Engineer: The target is osmotically-inducible protein OsmY from an unclassified Dyella: MKPSQRGPRDEPGDPAGHAGEQGPRRAQPDDEDILHTICERLAGDADVDASEIDVSVRDGRVLLAGMVPSRQTRRDAEAIAESARGVHEVENRLKVESEDTPPF

The starting antibody Fv, numbered sequentially along each chain, is: VH: EVQLVESGPGLVQPSQSLSITCTVSGFYVMARRLHWVRQSPGKGLEWLGVIFWFGKTRYNAAFISRLSITKDNSKSQVFFKMNSLQPNDTAVYYCDRQEIVGTPSDYWGQGTLVTVSA VL: DVLMTQSPLSLPVSLGDQASISCRSSQTLLDSDGDNLLEWYLQKPGQSPKLLIYKASNLEYGVPDRFSGSGSGTDFTLKISRVEAEDLGVYYCFQRFSRIHTFGGGTKLEIK

Predicted structure:
């Protein structure tokens, strides 16, 4: 069985935590739109080395996998993923090069 | 629907460069790893390299001196260039898609035959 | 590079036979999650490679259950319980453990 990281910070629906409706309704982004948003935010963040991060999205559940240089980068990547509209949950399976990596 | 289509020159002269384009549809190429594989009569399947979503590349050591993989996210295209072709580079060349590290490629192109004349 | 060695190179069979193909890697393919990052492919002339088995033992969707994969670490086996005509072709193991991936040399499954 694959280990997974599950955080209690996932919320139903959009990042505002609303399950219900407010004023004008916003369409829910599909999984490919969520994926594109997360990847653009990772690419645009100067402090996150995302070069070996993979992102997968299914039914608003985000999986982060791959390798990052530090625990801080792992946390920052998770926060970016959690910020995207439509994300219900983030499973963080990123490994930290400074702790987990043998020489390659 | 996800599709990958390789487009290459068909015939190449010895010592020339090979250029193949993998055109993709149904997904954002930015967000996936794209691999190149070839199948030749003499050597079977050979993995050639990969381009990551951010543009980083890894190459098979036997090809690293003559292989370049690049992409244009806005055109949904991945480019394969290999220099100094010889007759034993005659093969069917494939691009394939990987969504997440550790998982197999989920979509393959149909391949393009490249023949290097003798 | 991770070296992948297959045996035999050619495996002549009669239809209905069991078949067994071996793959050995020069280093462990077992990752820190407990997965062996080893795949098996079948290729027929003029076709893209077809995934049969991933993570050493998981059967890909749509692949008949007469195929099975086993092994861990450096030694892996693909078995076909009853060979059918559609199973003939060249079988490749493939490691996805290192950042530079490698295929085995192939095993041709052919009629005696």
């Amino acid at each position: 069985m694959k280990p997974s990281q599950r955080g209690p910070r996932d919320e139903p629906g959009d990042p505002a935590g609303h399950a219900g409706e407010q004023g004008p309704r916003r369409a829910q982004p599909d999984d490919e739109d969520i994926l594109h948003t997360i990847c653009e935010r990772l690419a645009g963040d100067a402090d996150v080395d995302a070069s070996e991060i993979d992102v997968s999205v299914r039914d608003g559940r985000v999986l982060l996998a791959g390798m990052v240089p530090s625990r801080q980068t792992r946390r920052d990547a998770e926060a970016i993923a959690e910020s995207a509209r439509g994300v219900h949950e983030v499973e963080n399976r990123l490994k930290v090069e400074s702790e987990d990596t043998p020489p390659f | 629907e996800v599709q990958l289509v390789e487009s290459g020159p068909g015939l190449v002269q010895p010592s020339q460069s090979l250029s193949i384009t993998c055109t993709v549809s149904g997904f954002y190429v930015m967000a996936r790893r794209l691999h190149w594989v070839r199948q030749s009569p003499g050597k079977g399947l050979e993995w050639l390299g990969v381009i990551f979503w951010f543009g980083k590349t890894r190459y098979n050591a036997a090809f690293i001196s003559r292989l370049s993989i690049t992409k244009d996210n806005s055109k949904s295209q991945v480019f394969f260039k290999m220099n100094s072709l010889q007759p034993n580079d005659t093969a069917v060349y494939y691009c394939d898609r990987q969504e997440i590290v550790g998982t197999p490629s989920d979509y393959w192109g149909q391949g393009t035959l490249v023949t290097v004349s003798a | 590079d991770v070296l992948m060695t297959q045996s035999p190179l050619s495996l002549p069979v009669s239809l209905g036979d069991q078949a067994s193909i071996s793959c050995r890697s020069s280093q462990t393919l077992l990752d820190s999650d407990g997965d062996n990052l080893l795949e098996w492919y079948l290729q027929k002339p003029g076709q893209s490679p077809k995934l049969l088995i991933y993570k050493a033992s998981n059967l890909e969707y749509g692949v008949p259950d007469r195929f099975s994969g086993s092994g861990s670490g450096t030694d892996f086996t693909l078995k076909i319980s009853r060979v059918e005509a559609e199973d003939l072709g060249v079988y490749y193991c493939f490691q996805r453990f290192s950042r530079i991936h490698t295929f085995g040399g192939g095993t041709k499954l052919e009629i005696k």

Analyst: All structures and binding changes here are computed, not measured.

Engineer: VH F52, in CDR-H2, rests against target E52. Is any binding penalty predicted from F52L?

Analyst: None; it's a large predicted bonus, and this becomes the baseline. Leucine keeps the E52 contact, while VL contacts with target R93 and F104 disappear. A smaller aliphatic side chain may fit better beside the glutamate, though the contacts don't explain so large a gain.

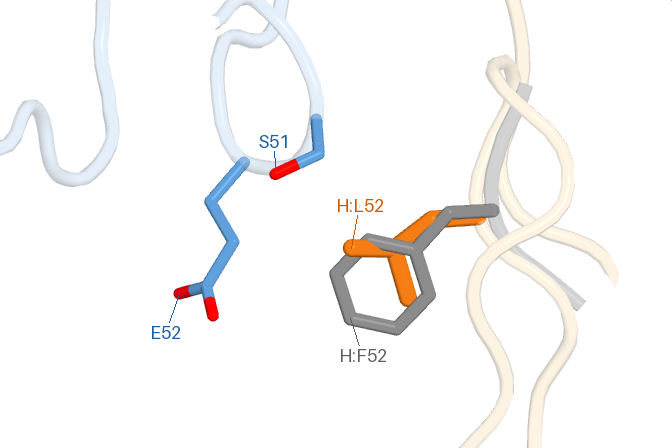
VH F52L near target S51 and E52, with the old side chain gray, the new one orange and the target blue. Throughout, dashed lines are the polar contacts of just the one model drawn; the description keeps to bonds found in a majority of the models.

Engineer: VH V101 touches target A65 and makes a backbone hydrogen bond to D54; VH R97 and VL Y61 have no steady contact. How would VH R97Y+V101F with VL Y61F change the interaction?

Analyst: It would weaken it greatly, the prediction says. The pose shifts, and F101 trades the D54 bond for contacts with target S56, V57, R58, R61 and L63. The ring may be too bulky for valine's place, but no single mutation can be blamed.

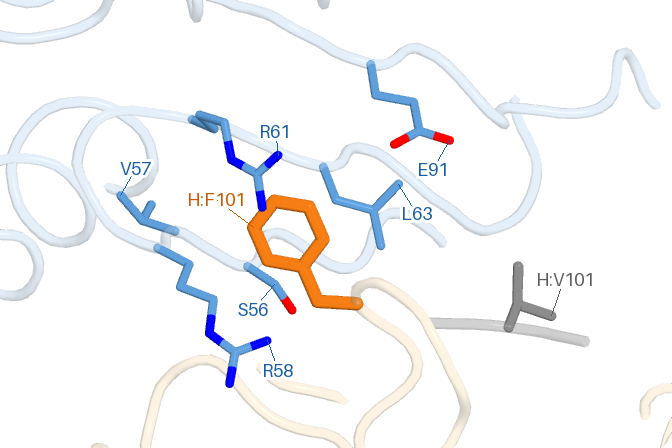
VH V101F near target S56, V57, R58, R61 and L63, with the old binder laid onto the new pose.

Engineer: VH R58 forms a salt bridge with target E52. Which way does predicted binding move in R58Y?

Analyst: Upward, and the mutation is kept. Tyrosine both hydrogen-bonds to E52 and lies against it. With VH K56 and VL R99 already supplying positive charge there, a close-fitting ring probably adds more than another cation.

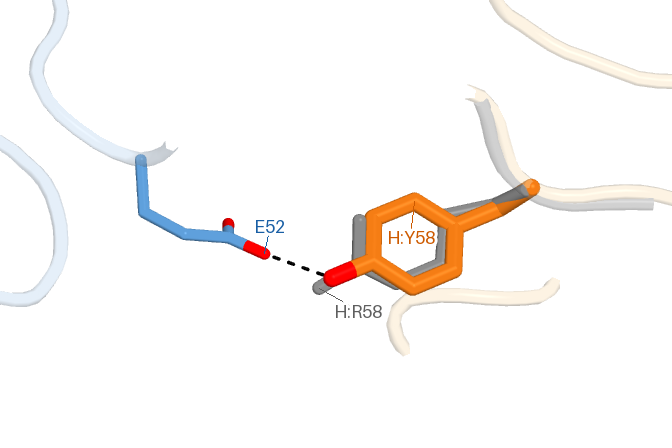
VH R58Y beside target E52.

Engineer: VH I100, in CDR-H3, covers target strand residues D54, V55, S56, L63 and A65. Is binding diminished in I100N?

Analyst: Yes, predicted binding is diminished. Asparagine touches D54 and hydrogen-bonds to S56 but leaves V55, L63 and A65. That bond apparently can't repay the lost hydrophobic contact.

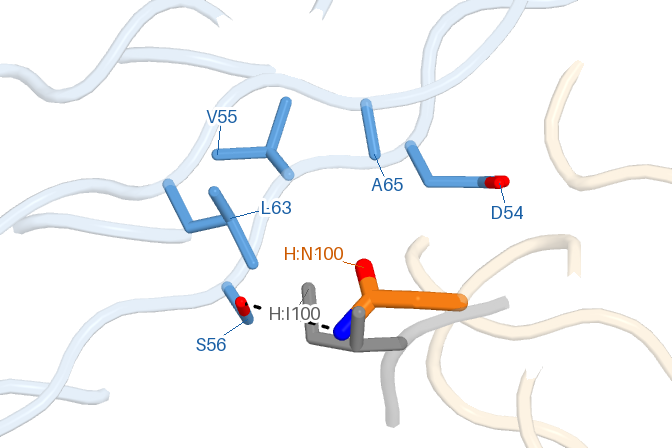
VH I100N with target D54, V55, S56, L63 and A65.

Engineer: VH R33, in CDR-H1, lies against target D54 and forms a salt bridge with it. Tell me plainly whether R33S helps or harms.

Analyst: It harms predicted binding badly. Serine makes no steady contact, the pose shifts, and VH L52 comes off target E52. The arginine's reach and charge probably anchor the binder on this acidic strand.

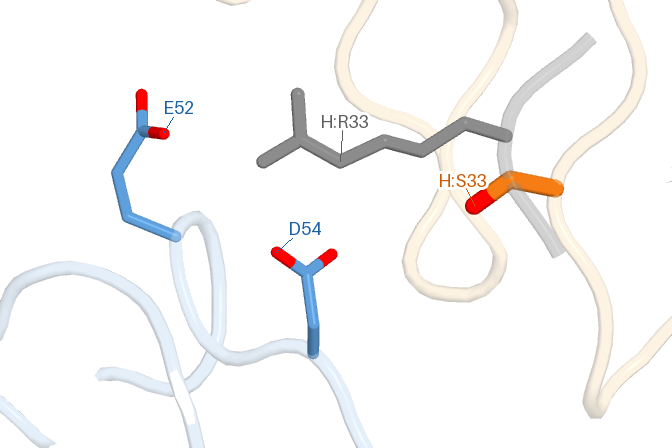
VH R33S near target E52 and D54.

Engineer: VH Y28 touches and hydrogen-bonds to target helix residues E32 and H36, VH R33 pairs with D54, and VH E99 engages target S56 and R58. Is the effect of Y28R+R33Y+E99R on affinity positive, negative, or null?

Analyst: Strongly negative, as predicted. The mutant can't be placed reliably, so its contacts are unknown. Losing R33 again is a plausible cause, as is putting a cation near target R58, but the effects can't be separated.

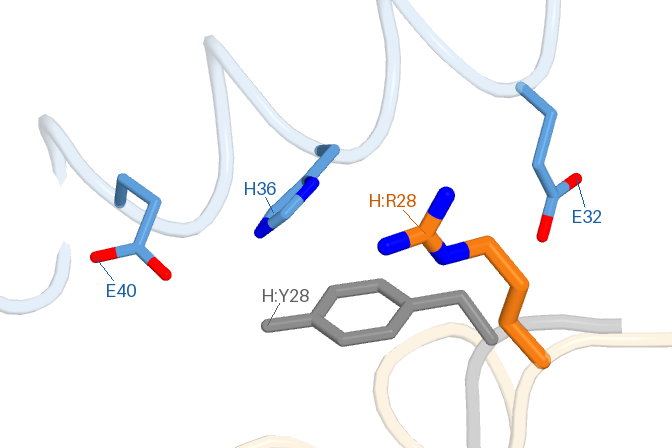
VH Y28R near target E32, H36 and E40, with the mutant laid onto the earlier pose.

Engineer: VH R32 pairs with target E32. VH W53 touches target C39 and L42 and hydrogen-bonds to the I53 backbone, and VH I100 covers the strands. Any penalty from R32Y+W53I+I100P?

Analyst: None predicted, and no bonus either. In a shifted pose, Y32 has no steady partner, VH I53 touches target D54, and P100 keeps only L63. VH F54 picks up target C39 and I53, which may offset the losses.

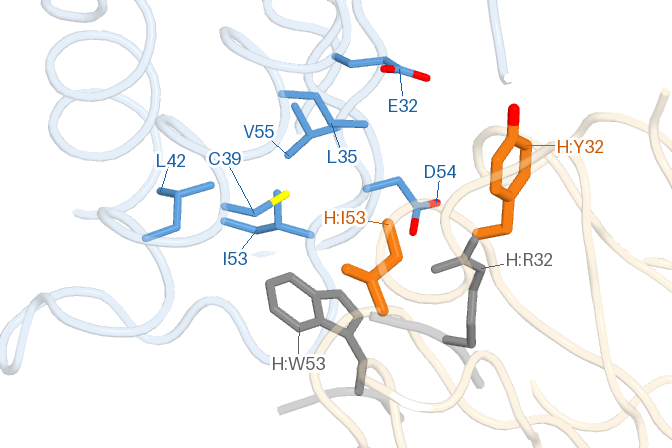
VH W53I and R32Y near target E32, L35, C39, L42, I53 and D54.

Engineer: VL R99, in CDR-L3, makes salt bridges with target E52 and E97. How would R99L change the interaction?

Analyst: It would weaken it, according to the prediction. Leucine finds no steady contact. A spot between glutamates probably needs a long, positive side chain.

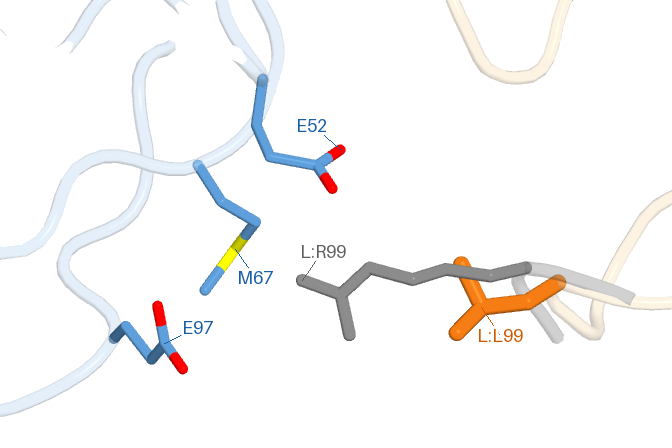
VL R99L near target E52, M67 and E97.

Engineer: VH W53 still contacts target C39, L42 and I53, while VL R96 and F97 have no steady contact. For VH W53I with VL R96T+F97I, what is the direction of any change?

Analyst: Upward: predicted binding improves, and all three join the baseline. VH I53 only grazes the target, and the new VL residues make no steady contact. However, VH M30 and F54 gain target C39, and VH V101 settles against D54. Removing the bulky indole may let its neighbours close in, though the VL mutations could contribute by reshaping their loop.

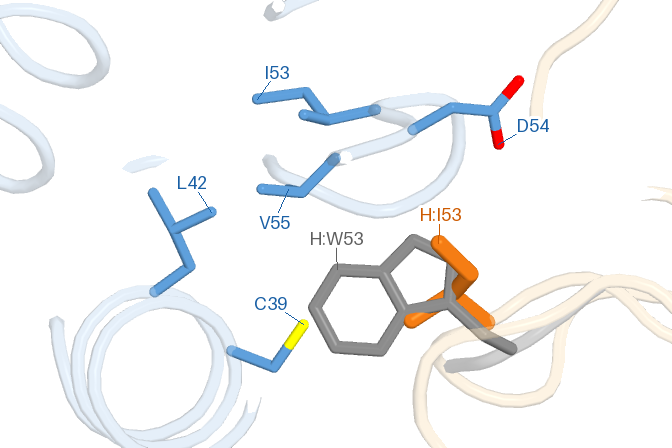
VH W53I near target C39, L42, I53, D54 and V55.

Engineer: VL S32 hydrogen-bonds to target K95; VH T103 and VL I97 lack steady contacts. Is binding diminished by VH T103A with VL S32D+I97V?

Analyst: No, predicted binding is undiminished, but no better, so the baseline stands. The pose shifts and VL D32 only brushes K95, while the other new residues stay clear. VH I100 loses target V55 and S56 as VH E99 regains a hydrogen bond to S56, perhaps an even trade.

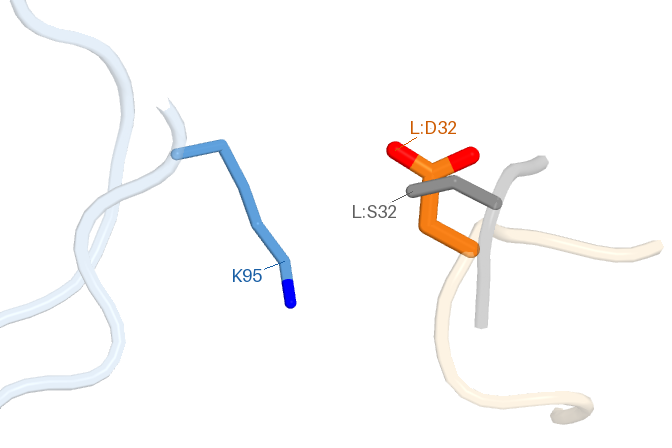
VL S32D beside target K95.

Engineer: On this baseline, VH I100 still spans target D54, V55, S56, L63 and A65. Does I100N help or harm here?

Analyst: It harms predicted binding again. Asparagine keeps just D54 and a hydrogen bond to S56, and VH V101 no longer rests against D54. The repeat suggests that this patch prefers nonpolar cover.

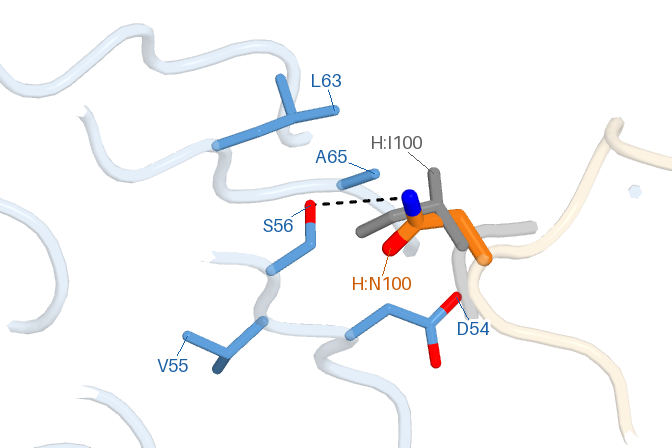
VH I100N among target D54, V55, S56, L63 and A65.

Engineer: VH R32 retains its salt bridge to target E32. Is the effect of R32Y alone positive, negative, or null?

Analyst: Null, in the prediction, so it isn't kept. Tyrosine makes no steady contact and VH Y28 loses its backbone bond to E32, but VH E99 gains polar links to target S56 and R58. The R32 bridge seems dispensable, unlike its neighbour's at R33.

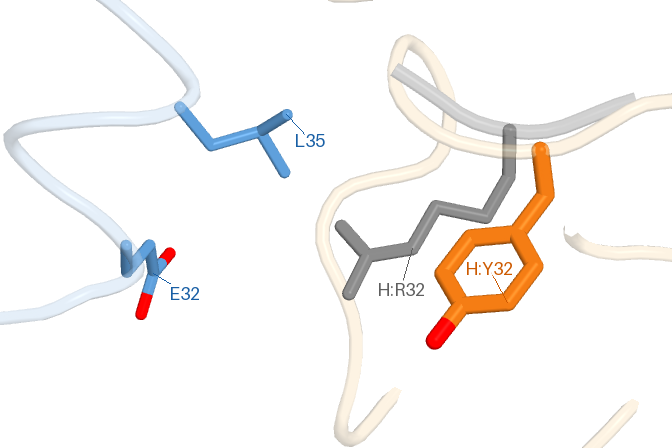
VH R32Y near target E32 and L35.

Engineer: VH I100 holds the strand patch, while VH G102 and VL L37 make no steady contact. Any penalty from VH I100N+G102F with VL L37Y?

Analyst: No predicted penalty and no bonus, so the baseline stays. N100 behaves as before and Y37 stays off the target, but F102 reaches target L63, A65 and R93. Since I100N alone is worse, its companions apparently compensate. F102 is the likelier source, as it covers part of the vacated patch, but it isn't tested alone.

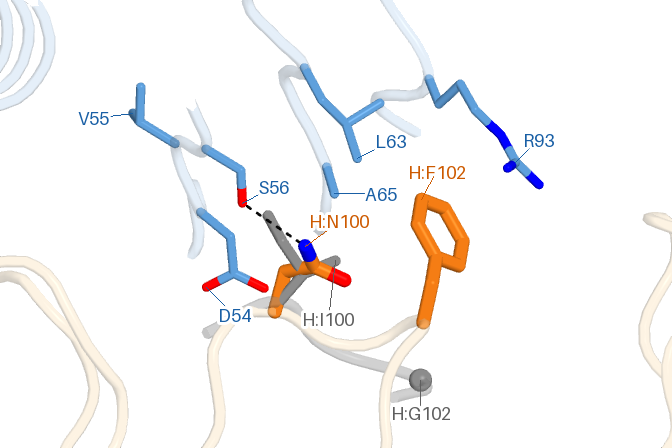
VH I100N and G102F with target D54, S56, L63, A65 and R93.

Engineer: Back to VL S32 in CDR-L1, hydrogen-bonded to target K95. How would S32D by itself change the interaction?

Analyst: It likely wouldn't change predicted binding, and serine stays. Aspartate turns the hydrogen bond into a salt bridge. VL D33 already pairs with that lysine, so more negative charge may add little.

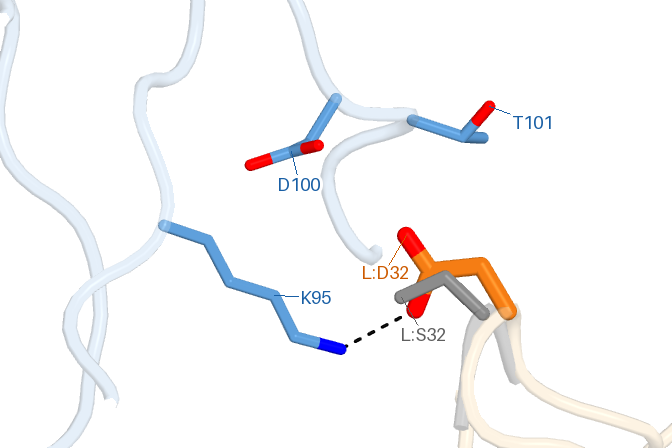
VL S32D near target K95, D100 and T101.

Engineer: VH I100 lies across the strands from target D54 to A65. Which way does binding move with I100F?

Analyst: Downward: predicted binding deteriorates. Phenylalanine keeps isoleucine's partners and adds target L64, while VH E99 slips off S56. The contacts don't clearly explain the drop; the flat ring may fit less comfortably than a branched chain.

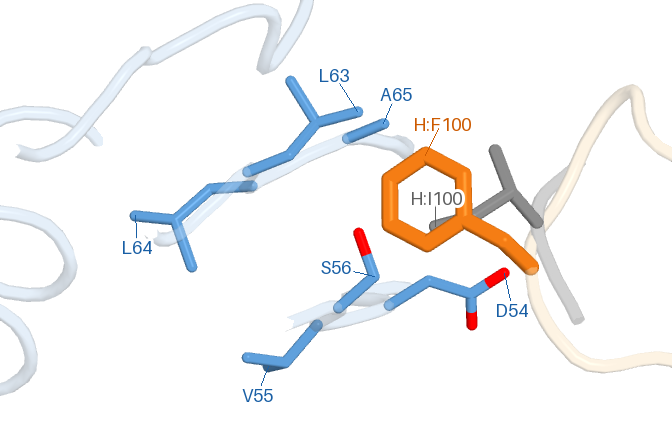
VH I100F with target D54, V55, S56, L63, L64 and A65.

Engineer: Which design comes out best overall?

Analyst: The one with VH F52L+W53I+R58Y and VL R96T+F97I, predicted to bind far better than the start, with a confidently modelled interface: VH: EVQLVESGPGLVQPSQSLSITCTVSGFYVMARRLHWVRQSPGKGLEWLGVILIFGKTYYNAAFISRLSITKDNSKSQVFFKMNSLQPNDTAVYYCDRQEIVGTPSDYWGQGTLVTVSA VL: DVLMTQSPLSLPVSLGDQASISCRSSQTLLDSDGDNLLEWYLQKPGQSPKLLIYKASNLEYGVPDRFSGSGSGTDFTLKISRVEAEDLGVYYCFQTISRIHTFGGGTKLEIK

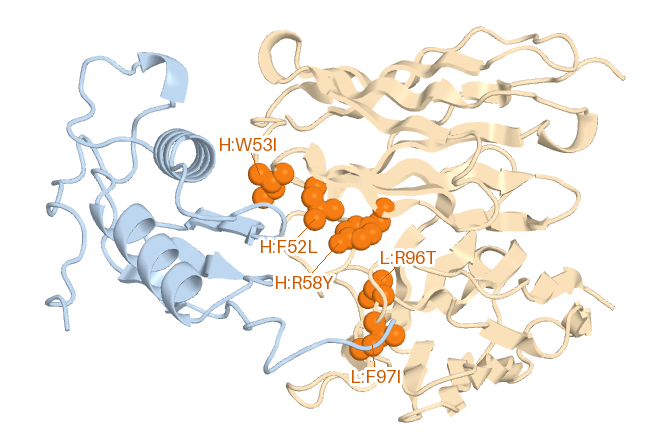
The final complex, with the target pale blue, the binder pale orange and side chains that differ from the start as orange spheres.

Engineer: What does this target want from a binder?

Analyst: The predictions favor arginine at VH 33 for target D54, and at VL 99 for E52 and E97. Around E52, they prefer leucine at VH 52 and tyrosine at VH 58, alongside VH K56. The strand patch at target V55, L63 and A65 suits branched, nonpolar VH I100, with V101 bonding to D54 through its backbone.

Along the target helix, VH Y28, M30, A31 and F54 supply mostly aromatic and nonpolar contact. Isoleucine at VH 53 is favored, though only shown together with the VL changes. The salt bridge from VH R32 looks optional, and acid at VL 32 brings no predicted gain.

Avoid removing VH R33 or VL R99, or putting asparagine or phenylalanine alone at VH 100, and be wary of bulk at VH 101. An added contact doesn't guarantee better predicted binding.